# Fitting a nanobody to a DUF1801 protein

The target was a DUF1801 domain-containing protein from Rasiella rasia, and the sequence used may be one domain of it.

Target sequence: MNPAEQYILEKPEPFRSMLLEVQVYIEQTLPDFDLLYKWRLPIYYSEDCPICYLNVTKGYLDVCFWARTAFNVHLDVLIAEKRKFVKSLRYYKPEDIDGKILIECLEEAYRTKTKGFTAG

Starting nanobody: QVQLQESGGGLVQAGGSLRLSCAASGRTFSRYSMGWFRKAPGKEREFVAAISRNGGDTYYADSVKGRFAFSRDNAKNTVYLQMNSLKPEDTAVYYCVAAPLLLLILLGRSFGVYWGQGTQVTVSS

Structure prediction before any mutation:
Amino acid sequence: MNPAEQYILEKPEPFRSMLLEVQVYIEQTLPDFDLLYKWRLPIYYSEDCPICYLNVTKGYLDVCFWARTAFNVHLDVLIAEKRKFVKSLRYYKPEDIDGKILIECLEEAYRTKTKGFTAG
Amino acid sequence: QVQLQESGGGLVQAGGSLRLSCAASGRTFSRYSMGWFRKAPGKEREFVAAISRNGGDTYYADSVKGRFAFSRDNAKNTVYLQMNSLKPEDTAVYYCVAAPLLLLILLGRSFGVYWGQGTQVTVSS
Repeated sequence: MNPAEQYILEKPEPFRSMLLEVQVYIEQTLPDFDLLYKWRLPIYYSEDCPICYLNVTKGYLDVCFWARTAFNVHLDVLIAEKRKFVKSLRYYKPEDIDGKILIECLEEAYRTKTKGFTAG
Repeated sequence: QVQLQESGGGLVQAGGSLRLSCAASGRTFSRYSMGWFRKAPGKEREFVAAISRNGGDTYYADSVKGRFAFSRDNAKNTVYLQMNSLKPEDTAVYYCVAAPLLLLILLGRSFGVYWGQGTQVTVSS
């Protein structure tokens, strides 16, 4: 089993189910993808460009996008806090997952993708 | 958009064998975990088998372990289900599925999964 899939399997409910739902959105939205495991987190790449990573912490699931300069959707919903290089959709429970917003963020991350981890 | 097309179904005597194929058009199969599900009349759709993206891991329902073998050929964008020692209770429409691996093995959900159109397998006694 891919280490990224092992990460997901090991999470307690409701986060395991939330991760599975997010995976479906990602894998249906991206034209192509690779699921890798870096920094102990699942990371989706497309065309060798990092698109998003998945991080479960105590109390929530973050779907994290790199803060690309050209990335310009849902900025009012995306959470950055003190993080300079990433912004995230944050889900505390399954009902928080808005598939339309997630799909639109994924499409924008794909449109603005670069091969690095910087603002591009 | 992945379009999946099953083939190889048919009528076979109990104890016989069939080989199902599932071919994709569109995206490369190498990115997807794949599964087989089946639906018999009057029963709910059930998991049969799953295979990882690289083909290194396979998973089977208890009812088919040791009789069915799942494989993939990523160069041809095709997966195969070799079905041996067939029983009348294997009679069903068999569906090829593309989905995240854990979704396939923890119970398939129709949400967000690509499904083929199905191929009929009939095992006569």

The site lay mainly near the target's N-terminus. It included Met1, a helical surface bearing Glu5, Ile8, Leu9, Leu20, Gln23, Val24, Glu27 and Gln28, a loop from Leu30 to Phe33, and a strand bearing Asp34 and Leu35.

All structures and binding effects described here were predicted by computer, not measured. Numbering runs sequentially along each chain and follows no antibody scheme. Every edit was made in the nanobody and compared with the baseline, the best design up to that point.

## The CDR loops around the site

Trial 1 made the CDR1 edit R27W, and predicted binding was reduced. Arg27 had hydrogen-bonded to the backbone of target Glu27 and Leu30 and rested against Pro31. Tryptophan kept no lasting contact, probably because its rigid ring could not reach the backbone carbonyls as a flexible arginine could.

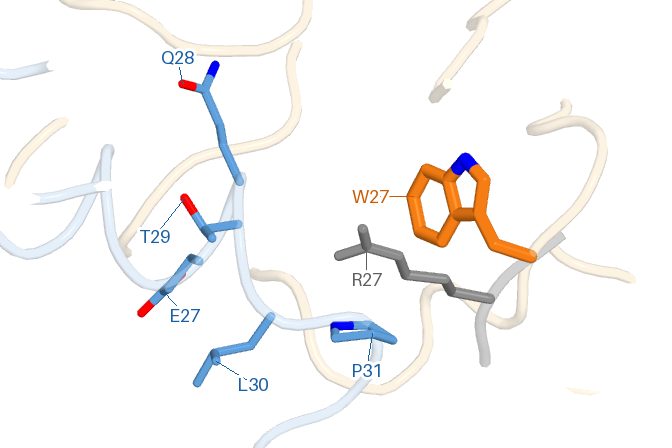
R27W near target Glu27, Leu30 and Pro31, with the old side chain gray, the new one orange and the target's residues blue. Only one of the repeated predictions is pictured each time, with dashes for its possible hydrogen bonds; the description keeps to bonds found in a majority of the models.

Trial 2 introduced L107G in CDR3, which improved predicted binding. Neither leucine nor glycine touched the target consistently, so the effect was presumably indirect, perhaps through the loop's shape. Elsewhere, nanobody Arg53 gave up salt bridges to target Glu5 and Glu27 and settled against Phe33, which nanobody Tyr32 left. Nanobody Tyr59 reached target Met1, and Tyr114 gained a hydrogen bond to target Gln28. L107G entered the baseline.

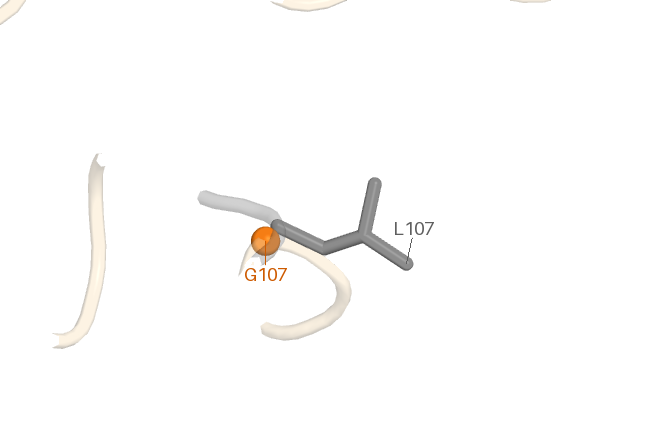
L107G, with no target residue close enough to be drawn.

Trial 3 paired R31L in CDR1 with Y59M in CDR2. Predicted binding was reduced. Arg31 had touched target Asp32 and hydrogen-bonded to the Phe33 backbone, whereas leucine lay against Pro31, Asp32 and Phe33 but could donate no side-chain hydrogen bond. Met59 also lost the tyrosine's contact with target Met1. Either loss could have been responsible.

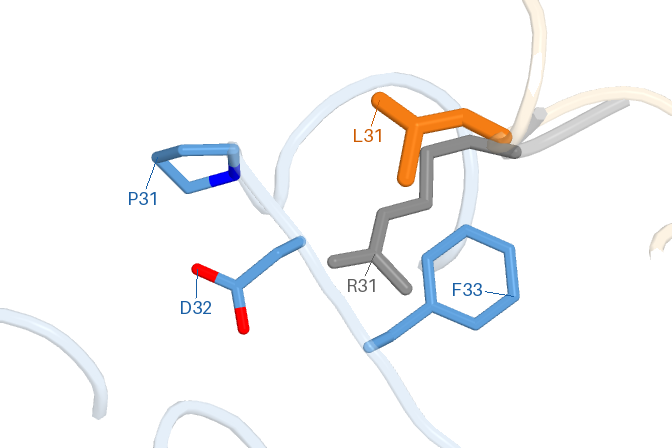
R31L beside target Pro31, Asp32 and Phe33.

## CDR3 and its neighbours on the helical face

With L102D in trial 4, predicted binding was greatly reduced, and the nanobody could no longer be placed reliably. Leu102 had nestled among target Met1, Glu5, Ile8 and Leu20. Aspartate probably suited this mostly hydrophobic patch poorly, being shorter, costly to strip of water and of the same charge as Glu5.

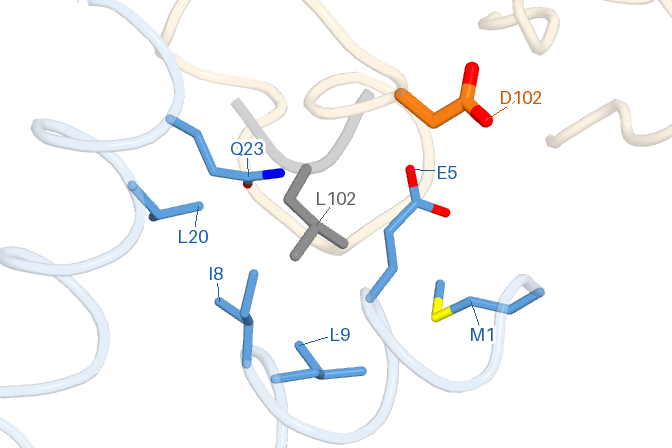
L102D laid onto the earlier design's pose, among target Met1, Glu5, Ile8, Leu9 and Leu20.

Trial 5 combined S33T in CDR1 with L101A in CDR3, and predicted binding was sharply reduced, leaving no trustworthy model of the complex. Ser33 had made no persistent contact, while Leu101 had leaned on target Glu5. Threonine added a branch and alanine removed bulk, but this trial alone could not separate their effects.

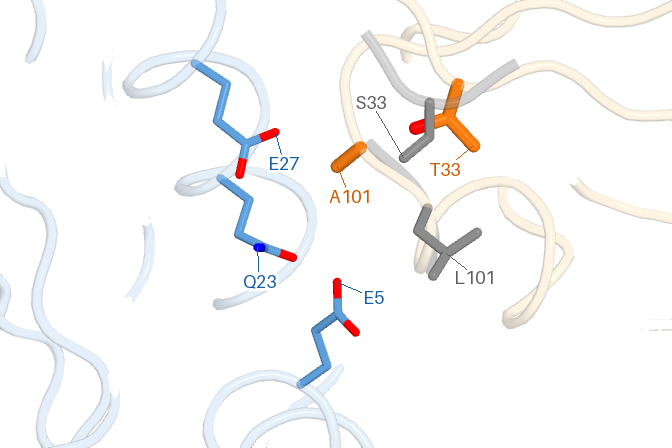
L101A and S33T, with target Glu5, Gln23 and Glu27.

The CDR2 edit R53M reduced predicted binding in trial 6. Methionine lay against target Phe33 just as arginine had, though nanobody Tyr114 lost its hydrogen bond to target Gln28. The local packing did not explain the result. Removing a positive charge near the target's acidic residues may have mattered, even without a steady salt bridge in this baseline.

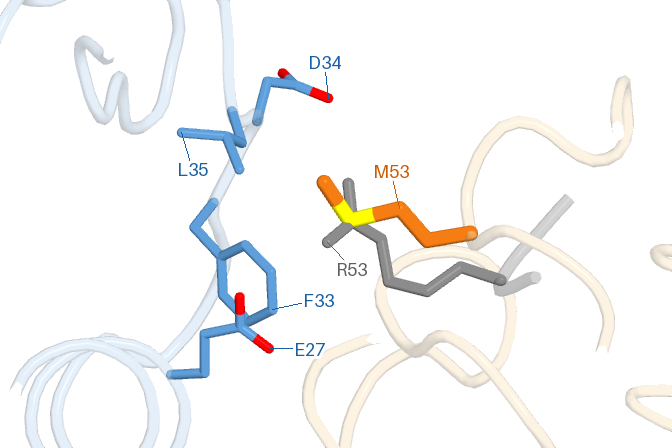
R53M near target Glu27, Phe33, Asp34 and Leu35.

In trial 7, P100F greatly reduced predicted binding, and no convincing binding arrangement emerged. Pro100 had sat against target Val24 and Glu27. Proline is compact and restrains the backbone, so phenylalanine may have both crowded the helix and loosened CDR3.

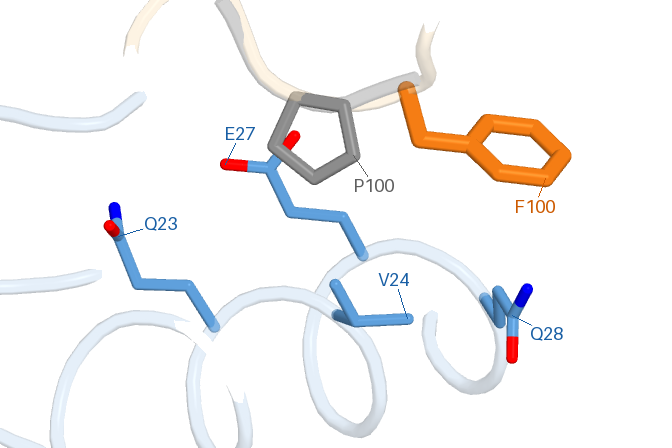
P100F beside target Gln23, Val24, Glu27 and Gln28.

Trial 8 tested L101A alone. Predicted binding was again greatly reduced, with the nanobody's position uncertain. This edit was therefore enough to produce a loss like that of trial 5, without S33T. Leucine's only steady partner had been target Glu5, so it may also have supported the loop in a way that alanine's methyl group could not.

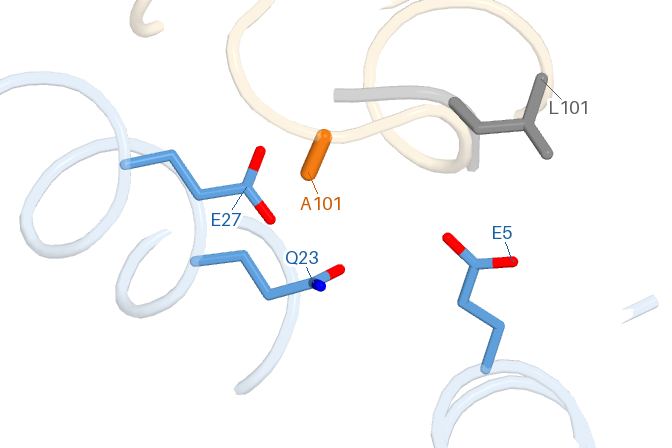
L101A laid onto the earlier design's pose, near target Glu5, Gln23 and Glu27.

L102R and G112Y, made together in trial 9, left predicted binding much reduced and the complex poorly defined. Arginine put a charge where leucine had met target Met1, Glu5, Ile8 and Leu20, and tyrosine put a ring where glycine had only grazed Val24 and Gln28. Trial 4 suggested that the hydrophobic patch disfavored charge, but G112Y could also have contributed.

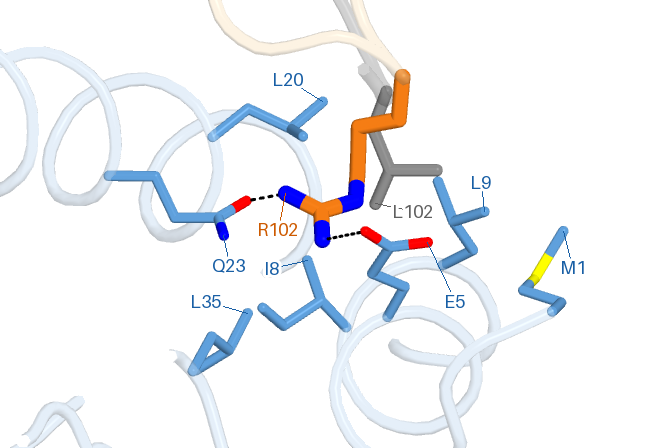
L102R among target Met1, Glu5, Ile8, Leu9 and Leu20.

## Contacts along target residues 23 to 34

Trial 10 made the conservative edit R31K, and predicted binding was improved. Arginine had touched target Asp32 and bonded to the Phe33 backbone. Lysine instead hydrogen-bonded to the backbone of Glu27 and Leu30 while lying against Phe33. Its slimmer tip may have fitted this turn better while keeping the charge and hydrogen bonding that leucine had lacked. R31K joined L107G in the baseline.

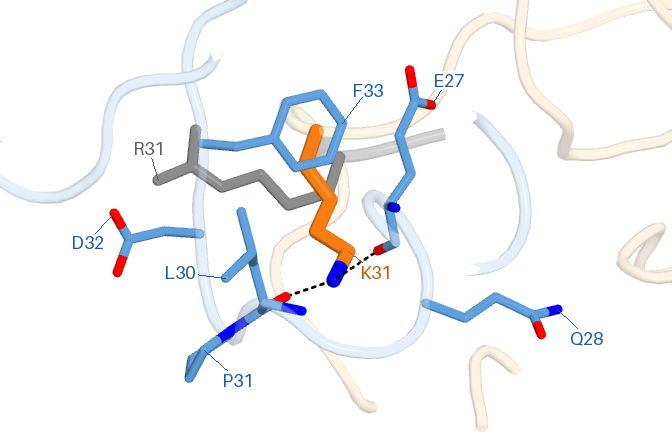
R31K beside target Glu27, Leu30, Asp32 and Phe33.

Predicted binding was greatly reduced by P100K in trial 11, which gave no dependable placement. Lysine might in principle have paired with target Glu27, but any such attraction apparently could not replace proline's close fit against Val24 and Glu27 or its hold on the backbone.

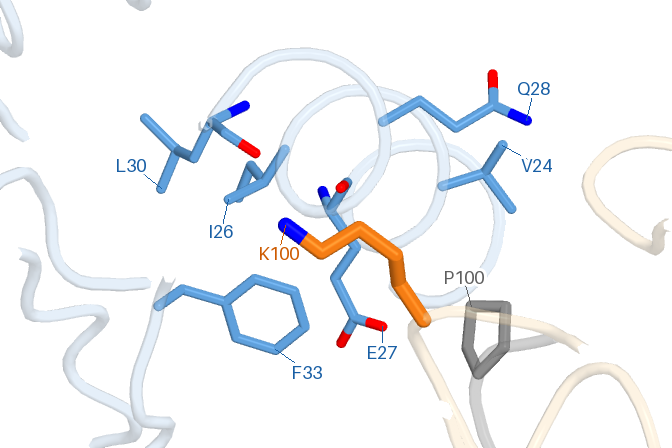
P100K laid onto the earlier design's pose, near target Val24, Glu27 and Gln28.

Trial 12 brought together N54D in CDR2 and Y114F in CDR3, and predicted binding was improved. Position 54 had no steady contact before or after, and phenylalanine gave up Tyr114's hydrogen bond to target Gln28. Elsewhere, nanobody Lys31 exchanged its backbone hydrogen bonds for a salt bridge with target Asp34. Nanobody Arg27 bonded to the target's Leu30 backbone and touched Pro31, while Arg53 lost a bond to the target's Phe33 backbone. The gain may have come from this rearrangement, but neither edit could be credited alone. Both were carried forward.

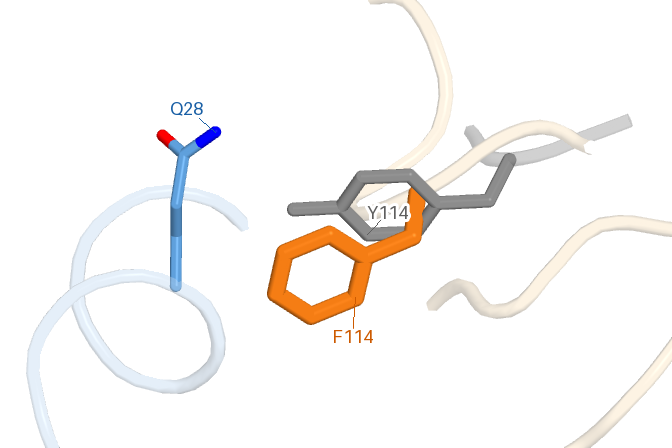
Y114F beside target Gln28.

Trial 13 tried P100W, which sharply reduced predicted binding and left the docking unresolved. Proline had fitted against target Gln23 and Val24 in this baseline. Tryptophan fared like phenylalanine and lysine, consistent with a need for proline's small size, its rigidity or both.

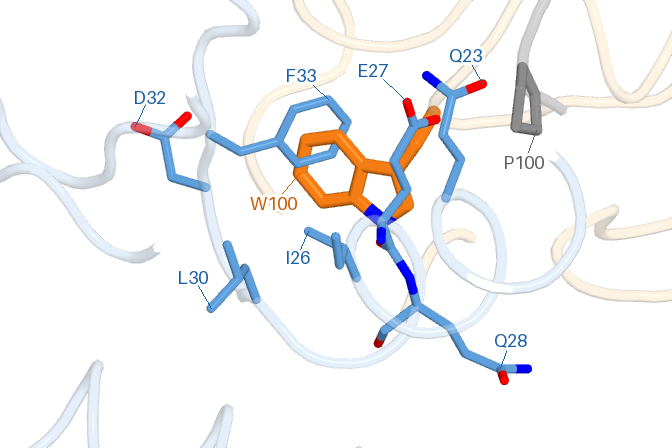
P100W laid onto the earlier design's pose, near target Gln23, Glu27 and Phe33.

## The flanks of the interface

S110D and G112R in CDR3 reduced predicted binding in trial 14. Both original residues had only brushed target Val24. Asp110 made no lasting contact, while Arg112 hydrogen-bonded through its backbone to target Gln28. Despite some new contacts elsewhere, nanobody Arg53 lost its salt bridges to target Glu5 and Glu27, and Arg27 lost its bond to the target's Leu30 backbone. Those losses may have outweighed the gains, though neither edit was tested alone.

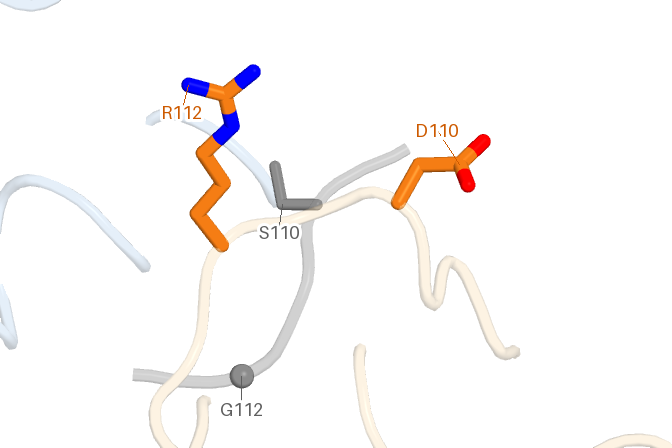
G112R and S110D, with the old binder laid onto the new pose and no target residue close enough to be drawn.

Trial 15 combined Y59L in CDR2 with V113L in CDR3. Predicted binding was greatly reduced. Leu113 met the same target residues as valine (Val24, Glu27 and Gln28), and Leu59 lost only a glancing contact with Met1. Nanobody Tyr32 lost its hydrogen bond to the target's Glu27 backbone, and Arg53 its salt bridge to target Glu5. A larger residue at 113 may have shifted the fit, but the contacts did not fully explain so large a drop.

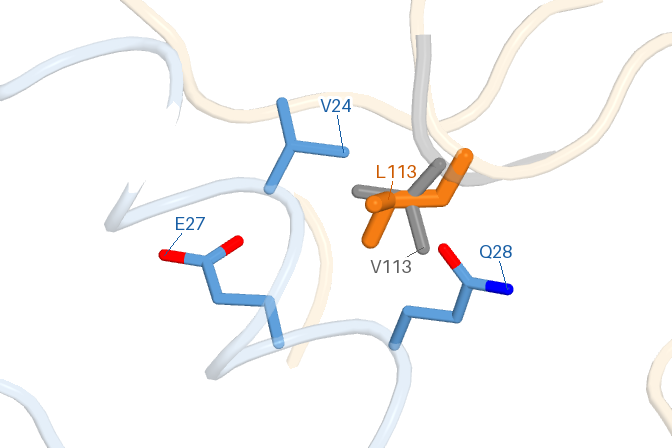
V113L against target Val24, Glu27 and Gln28.

After Y32H in trial 16, predicted binding was essentially unchanged, and the baseline kept tyrosine. Tyr32 had touched target Glu27 and Phe33 and hydrogen-bonded to the Glu27 backbone. Histidine retained only the Phe33 contact, which suggested that a ring beside Phe33 was sufficient here.

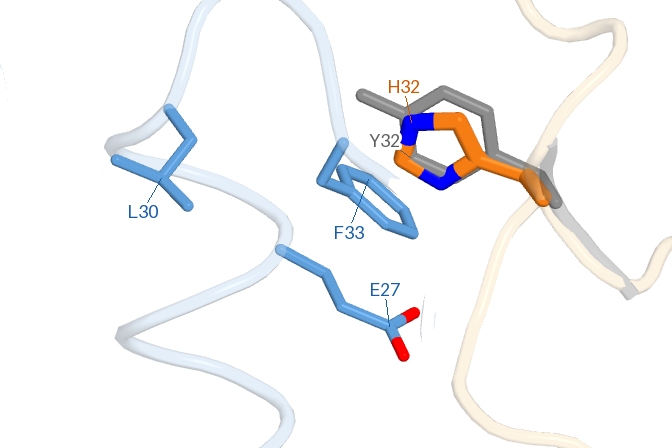
Y32H near target Glu27, Leu30 and Phe33.

Trial 17, S110Y, also left predicted binding about the same and was not adopted. Serine had skimmed target Val24, and tyrosine found no steady partner, while nanobody Val113 slipped away from target Glu27 and Gln28. Position 110 seemed to have room for a ring but little to gain from one.

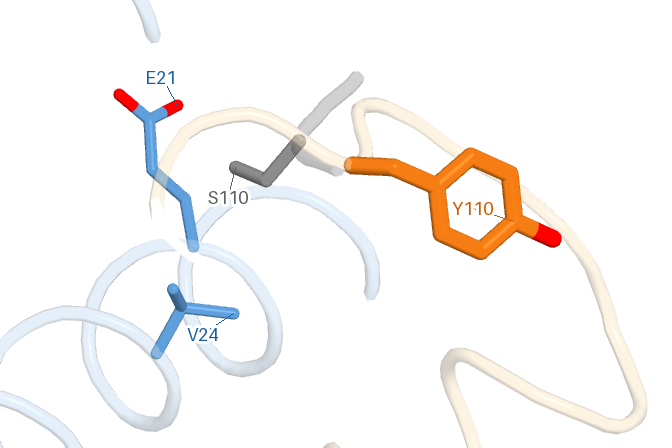
S110Y near target Glu21 and Val24.

In trial 18, D57E in CDR2 and L102V in CDR3 together reduced predicted binding. Glu57 preserved the hydrogen bond to the target's Met1 backbone. Val102 kept target Leu9 and Leu20 and touched Glu5, but lost Met1 and Ile8, while nanobody Val113 came off the target helix. The shorter valine probably filled the hydrophobic patch less well, although a cost from D57E could not be excluded.

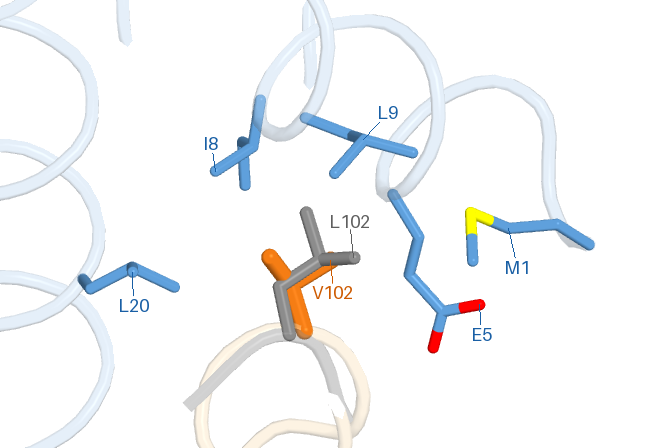
L102V among target Met1, Glu5, Ile8, Leu9 and Leu20.

## What the target wants from a binder

The best design was the baseline set in trial 12, carrying R31K, N54D, L107G and Y114F. Its predicted binding was greatly improved over the start, and its interface was modelled with confidence.

Final nanobody: QVQLQESGGGLVQAGGSLRLSCAASGRTFSKYSMGWFRKAPGKEREFVAAISRDGGDTYYADSVKGRFAFSRDNAKNTVYLQMNSLKPEDTAVYYCVAAPLLLLILGGRSFGVFWGQGTQVTVSS

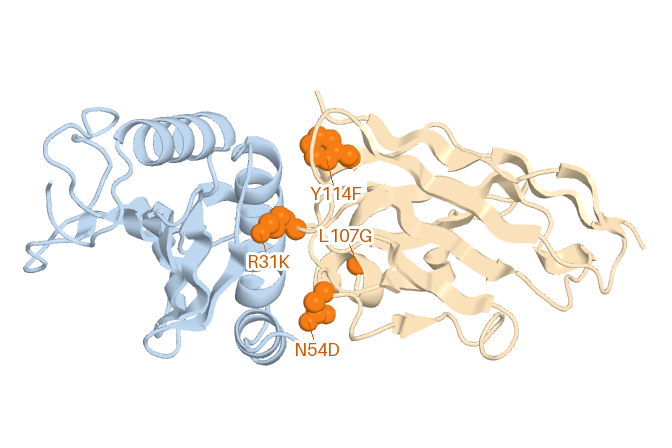
The whole final complex, with the target pale blue, the nanobody pale orange and the side chains that differ from the start as orange spheres.

Above all, the predictions favored keeping the CDR3 core: Pro100 against target Gln23 and Val24, Leu101 against Glu5, and Leu102 in the patch formed by Met1, Ile8, Leu9 and Leu20. Nanobody Val113 extended this nonpolar surface along the helix, and glycine was preferred to leucine at 107, away from direct contact.

Around that core, they favored long, positively charged side chains: Arg27 at the target's Leu30 backbone, Lys31 by Asp34, and Arg53 with Glu5 and Glu27. An acidic residue at nanobody position 57 held the target's Met1 backbone, and either tyrosine or histidine served at 32. Asp54 and Phe114 were supported only as a pair.

The changes to avoid, on these predictions, were larger residues at 100, trimming Leu101 to alanine, charge at 102, and hydrophobic replacements for Arg27 or Arg53. Designs that removed Tyr59, shortened Leu102, or enlarged Gly112 or Val113 also fared worse, though each of those changes came with another edit.